A tryptophan sits in a loop just ahead of the paired cysteines of the thiol-disulfide isomerase from Paenibacillus beijingensis, with a proline and several charged side chains nearby. This patch was the target for a helical minibinder of 83 residues, edited one position at a time. Every structure here was modeled, and every binding outcome was predicted from those models rather than measured.

The target: MIKISDIQTFREKIGTEKPTVVVFKTEWCPDCRFIEPFIPELTELYKERFSFFQIDRDELPDLSEEYQIMGIPSFIVFKSGEEKSRYVNKLKKTRAEIEAFLDEASAICSKEAH

The starting binder: MRRRNRRELRRLERRFRRIYREALRDLRRDGGTREDLYAFLDELHDRQMAIIDEHPQLRDELAALNQDQYRDLHREWERLRRR

Structure prediction before any mutation:
Amino acid sequence: MIKISDIQTFREKIGTEKPTVVVFKTEWCPDCRFIEPFIPELTELYKERFSFFQIDRDELPDLSEEYQIMGIPSFIVFKSGEEKSRYVNKLKKTRAEIEAFLDEASAICSKEAH
Amino acid sequence: MRRRNRRELRRLERRFRRIYREALRDLRRDGGTREDLYAFLDELHDRQMAIIDEHPQLRDELAALNQDQYRDLHREWERLRRR
């Protein structure tokens, strides 16, 4: 998963017509380390529906504050620069819960096509 | 009810601080590698999540404190590596 390290790149990557998932996380957070083993497979399974990027919450604290990231890992889905869905609670997220979120977000983005 | 929740929150914040101080002590004594940090963070996580699960009405407040204490422990580990 490609890491975004600056605000300008973030603004460009969320502006695409293809929906984009941005994952706010850190390397050291236990809940973030829990999801790392299955993230590559999720990225591959959903590659037709989403582009995936990650942001280190502590490297871009102003961005994390702007989007009110209260806990990590957090997932926000964008399309054409607009936030469409978020999964930002402060607790451990299972693979099944993340997949359910992505499926719902995909449906939301498809209904808003055109 | 809100007054009862505020008193309970203060009590649980003290428990979280005690758990954090124990993790901090262990980090200062035994922490040297990134793997050591992760083990201390995992232990902090497990102990504090058990408390959060017992108090769902205070989940957001306790989770925020938990996340702050991860950051604080990580910062202390970074400080110690510079020595």

The first step changed the binder's histidine 74 to lysine, where helix 3 rested against the target's Trp28. Predicted binding held level. Lysine leaned on the same tryptophan, and the starting sequence remained the working design, the base for the next edit.

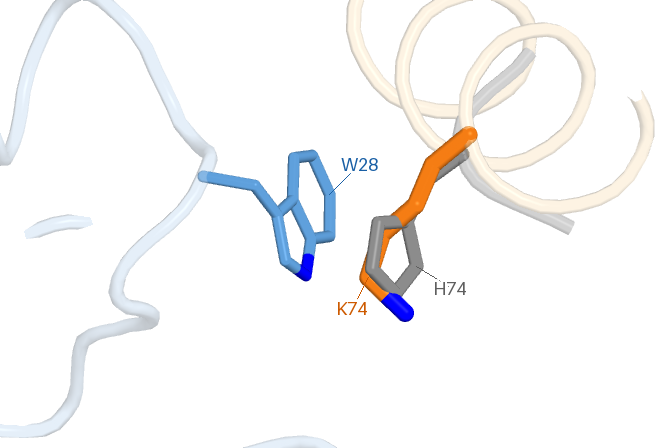
Histidine 74 to lysine beside the target's Trp28, with the old side chain gray, the new one orange and the target blue. Throughout, dashed lines are the polar contacts of just the one model drawn; the description keeps to bonds found in a majority of the models.

On helix 2, tyrosine 38 to histidine replaced a ring that lay against the target's Trp28 and Arg33. The model had no real preference. Histidine kept both contacts and added a hydrogen bond to the target's Glu27, perhaps worth little in competition with water. Tyrosine stayed.

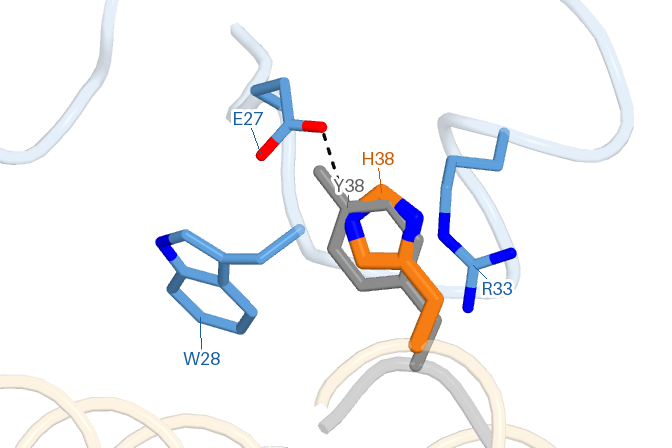
Tyrosine 38 to histidine, with the target's Glu27, Trp28 and Arg33.

Next came arginine 59 to methionine, at a helix 3 position touching the target's Leu91. Binding was expected to be about the same, and the edit was dropped. Methionine found no lasting partner, suggesting that arginine's contact contributed little.

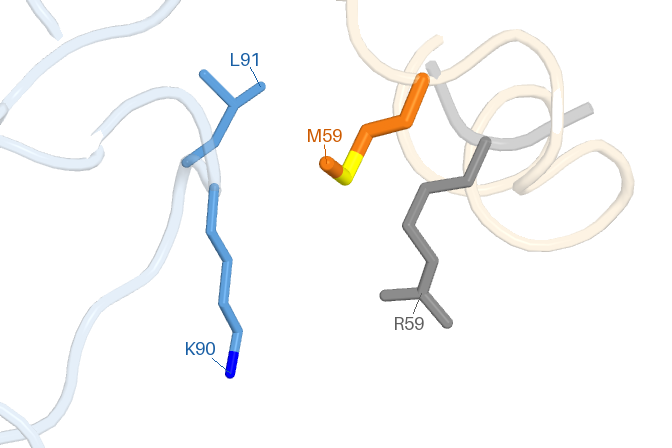
Arginine 59 to methionine near the target's Lys90 and Leu91.

Arginine 59 to isoleucine altered that same contact with Leu91. Again the prediction hardly moved, so arginine remained. Isoleucine only grazed the target's Lys90, as might be expected at the edge of an interface.

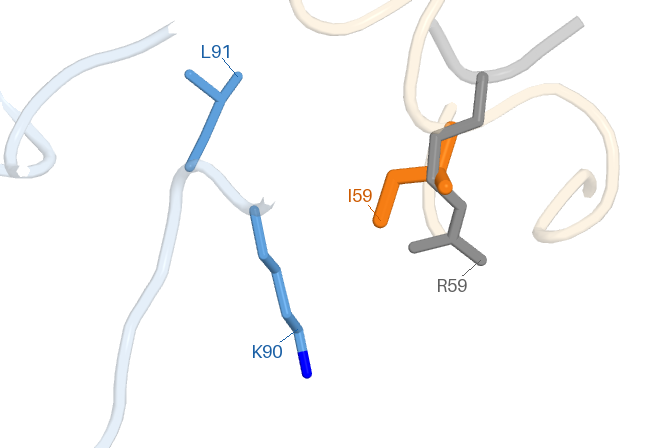
Arginine 59 to isoleucine near the target's Lys90 and Leu91.

Tyrosine 70 to threonine removed a helix 3 ring that pressed on the target's Trp28, Cys29 and Pro30. This edit was expected to help greatly, and it entered the working design. Threonine merely brushed Trp28, and the binder's Leu41 lost its contact with Pro30. Those losses do not explain the gain, though the bulky ring may have kept the helices from settling against the target.

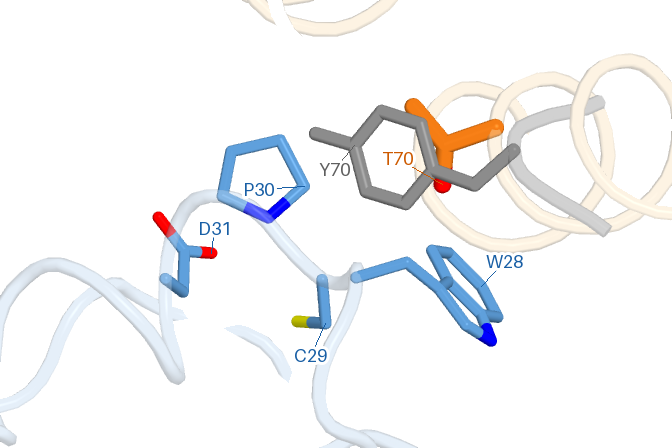
Tyrosine 70 to threonine, with the target's Trp28, Cys29, Pro30 and Asp31.

Aspartate 42 to arginine reversed the charge of a helix 2 residue that formed a salt bridge with the target's Arg33. By the model, the variant was far less likely to bind, and it was discarded. It could not be placed reliably on the target, plausibly because an attraction had become a repulsion between arginines.

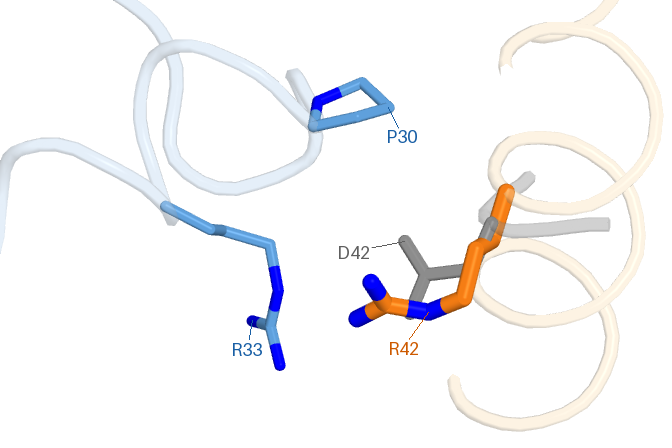
Aspartate 42 to arginine near the target's Pro30 and Arg33.

In helix 3, glutamine 67 to methionine replaced a side chain that touched the target's Gly71 and hydrogen-bonded to the backbone of its Ile72. The edit was expected to hurt. Methionine reached the target's Arg57 and Gly71, but it had no amide to offer the backbone, which probably accounted for the loss.

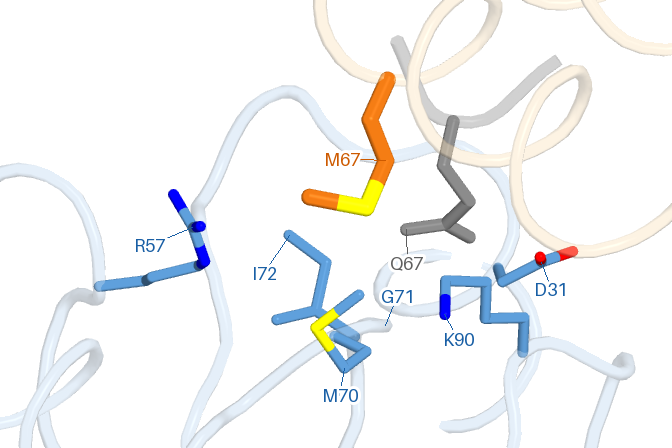
Glutamine 67 to methionine, with the target's Arg57, Gly71 and Ile72.

With glutamine and its backbone bond restored, the next step was glutamine 67 to valine. Predicted binding fell. Valine sat against Gly71 and Ile72, while the binder's Met49 and Thr70 gained contact with the target's Leu91 and Trp28, respectively. Extra nonpolar contact apparently could not replace the hydrogen bond, and glutamine stayed.

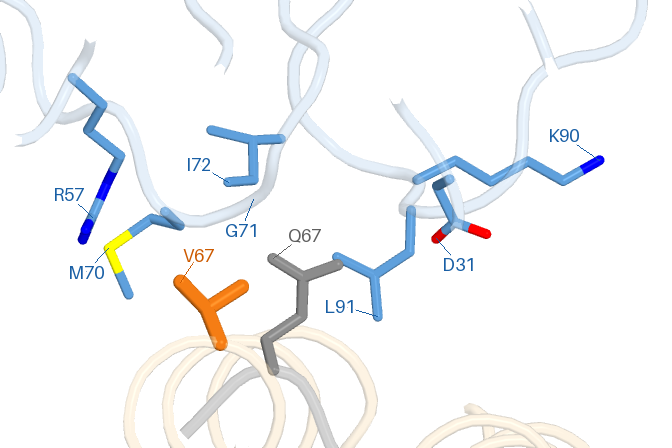
Glutamine 67 to valine, with the target's Gly71, Ile72 and Leu91.

Leucine 37 to methionine changed a helix 2 residue with no consistent target contact. It made no appreciable difference to the prediction. Methionine did not engage the target either, and the edit was left behind.

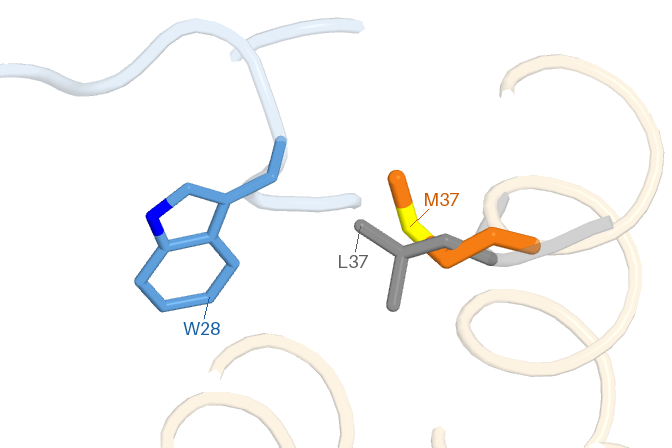
Leucine 37 to methionine, shown with the target's Trp28.

A turn along that helix, leucine 41 to alanine shortened a side chain resting on the target's Trp28. The model rated binding much less likely. Alanine only skimmed the target's Pro30 and Arg33, and the binder's Tyr38 also came off Trp28. The binder's Gln67 and Thr70 picked up contact with that tryptophan, and Thr70 with Pro30, but this seemingly could not replace the support from helix 2.

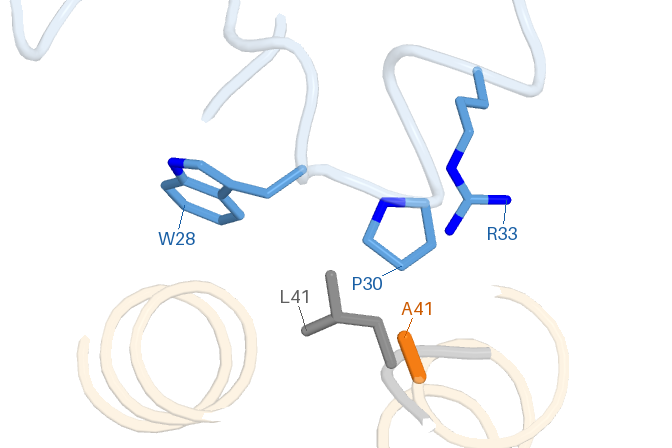
Leucine 41 to alanine, with the target's Trp28, Pro30 and Arg33.

Starting again from leucine against Trp28, leucine 41 to isoleucine kept the size but moved the branch point. This was expected to hurt badly, so leucine was retained. Isoleucine touched both Trp28 and Pro30, leaving the drop unexplained by contacts alone. Taken with alanine, it suggested a need for leucine's particular shape.

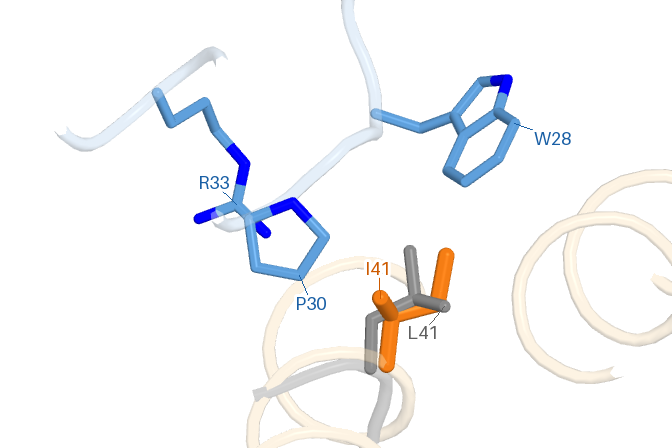
Leucine 41 to isoleucine, with the target's Trp28, Pro30 and Arg33.

Histidine 74 to asparagine revisited a helix 3 contact with the target's Trp28. The modeled outcome was essentially unchanged, and histidine stayed. Asparagine met the tryptophan as lysine had, so the position appeared tolerant of different polar side chains.

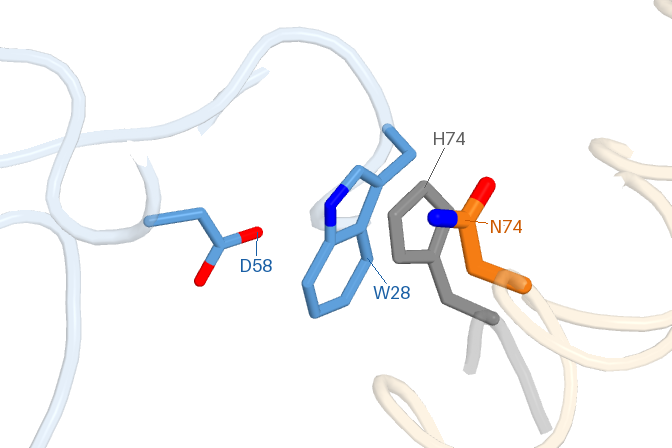
Histidine 74 to asparagine near the target's Trp28 and Asp58.

Alanine 63 to glycine took a methyl group from helix 3, where it lightly touched the target's Lys90 and Leu91. The result was more likely to bind, by the model, and became the working design. Glycine kept those faint contacts, while the binder's Thr70 settled onto the target's Pro30. Glycine usually costs a helix some stability, but here it may have allowed a closer fit.

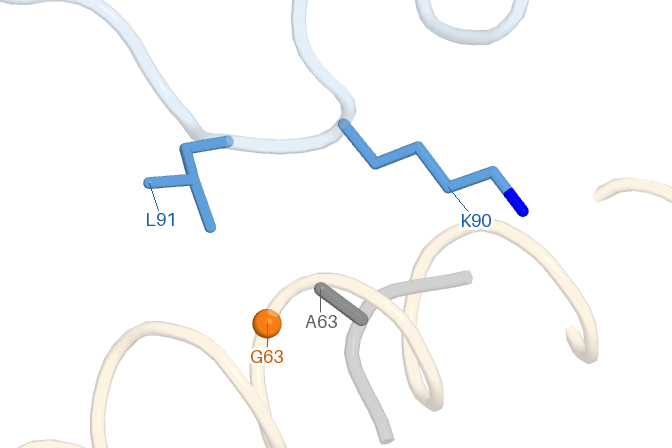
Alanine 63 to glycine beside the target's Lys90 and Leu91.

Also on helix 3, aspartate 68 to lysine replaced the salt bridge partner of the target's Lys90. The edit was expected to hurt and was not kept. The new lysine held no steady contact, the binder's Ala64 and Gln67 left Lys90, and Gln67 lost a hydrogen bond to the target's Asp31. Gln67 instead met the target's Gly71, and the binder's Arg71 paired with the target's Asp58. Like charges may have pushed the helix away from the Lys90 loop.

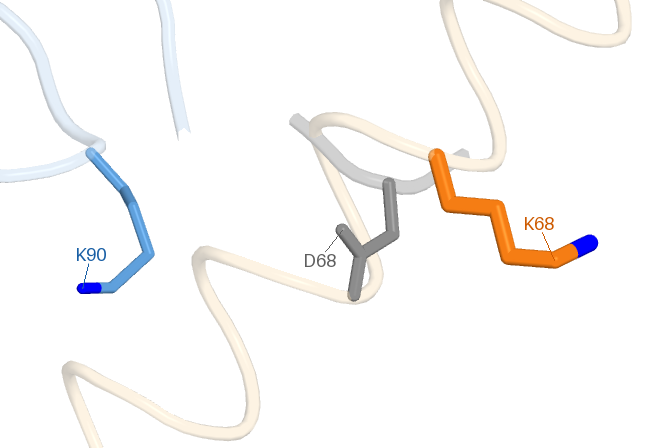
Aspartate 68 to lysine, with the target's Lys90.

Methionine 49 to tyrosine put a ring on helix 2 where the old side chain just reached the target's Lys92. Predicted binding improved, and the edit was carried forward. Tyrosine lay along Lys92 and hydrogen-bonded to its backbone, while the binder's Arg59 regained contact with the target's Leu91. A rigid ring with a polar tip probably suited both the lysine's hydrocarbon stem and the loop's exposed backbone.

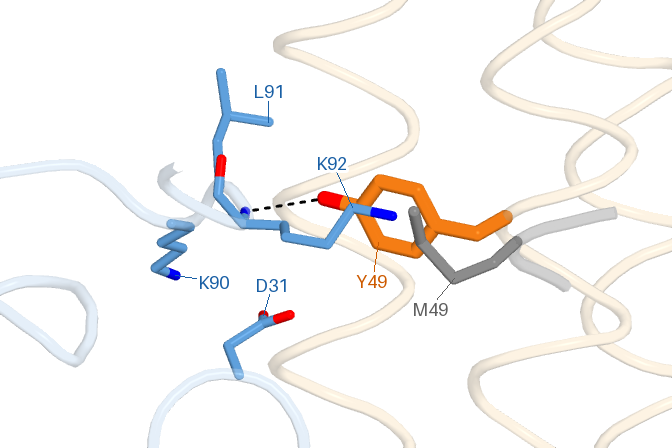
Methionine 49 to tyrosine, with the target's Lys90, Leu91 and Lys92.

Glutamine 67 to asparagine shortened a residue that by now touched the target's Lys90 and hydrogen-bonded to its Asp31 and the backbones of Ile72 and Lys90. Binding became less likely in the model, and glutamine was kept. Asparagine still touched Lys90 but made none of those bonds, presumably because its amide fell short.

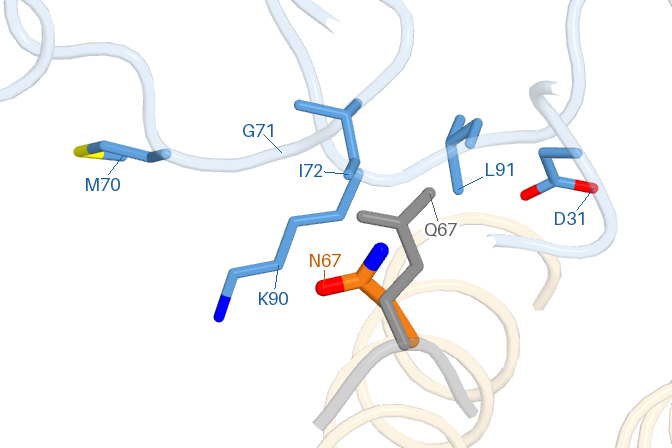
Glutamine 67 to asparagine, with the target's Asp31, Ile72 and Lys90.

Glycine 63 to leucine added a side chain where helix 3 skimmed the target's Lys90 and Leu91. The predicted penalty was large, and the edit was rejected. No dependable bound arrangement emerged. With glycine ahead of alanine and leucine far behind, lack of room was the likeliest reason.

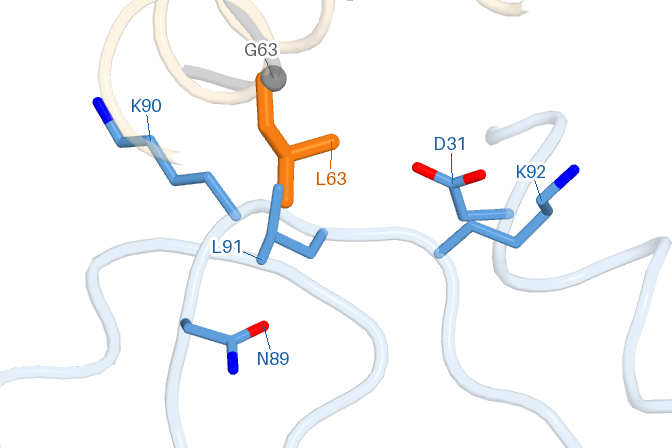
Glycine 63 to leucine, laid onto the earlier design's pose near the target's Asn89, Lys90 and Leu91.

The best design combined tyrosine 70 to threonine, alanine 63 to glycine and methionine 49 to tyrosine. By the model, it was far more likely to bind than the start, and its interface was predicted with confidence.

Its sequence: MRRRNRRELRRLERRFRRIYREALRDLRRDGGTREDLYAFLDELHDRQYAIIDEHPQLRDELGALNQDQTRDLHREWERLRRR

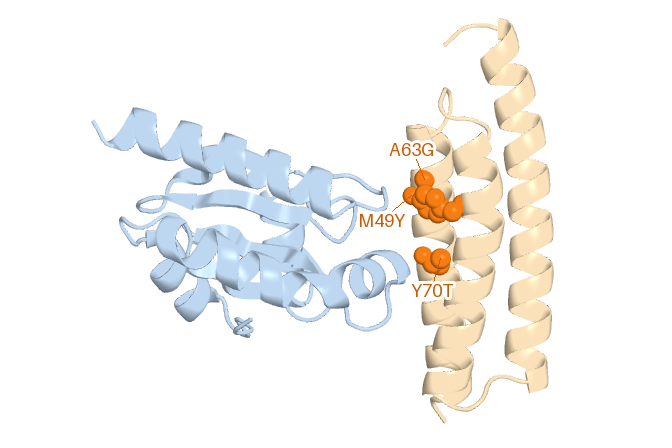
The whole final complex, with the target pale blue, the binder pale orange and the side chains that differ from the start as orange spheres.

For this target, the predictions favored a binder with leucine at 41 against Trp28, aspartates at 42 and 68 facing Arg33 and Lys90, and glutamine at 67, long and polar enough to bond with Asp31 and the target's backbone. They also favored tyrosine at 49 along Lys92, with small residues where space seemed tight: glycine at 63 and threonine at 70. Binder positions 37, 38, 59 and 74 tolerated the replacements tried. The things to avoid, by the model, were positive charge at 42 or 68, bulk at 63 or 70, a smaller or differently branched side chain at 41, and a shorter or nonpolar one at 67.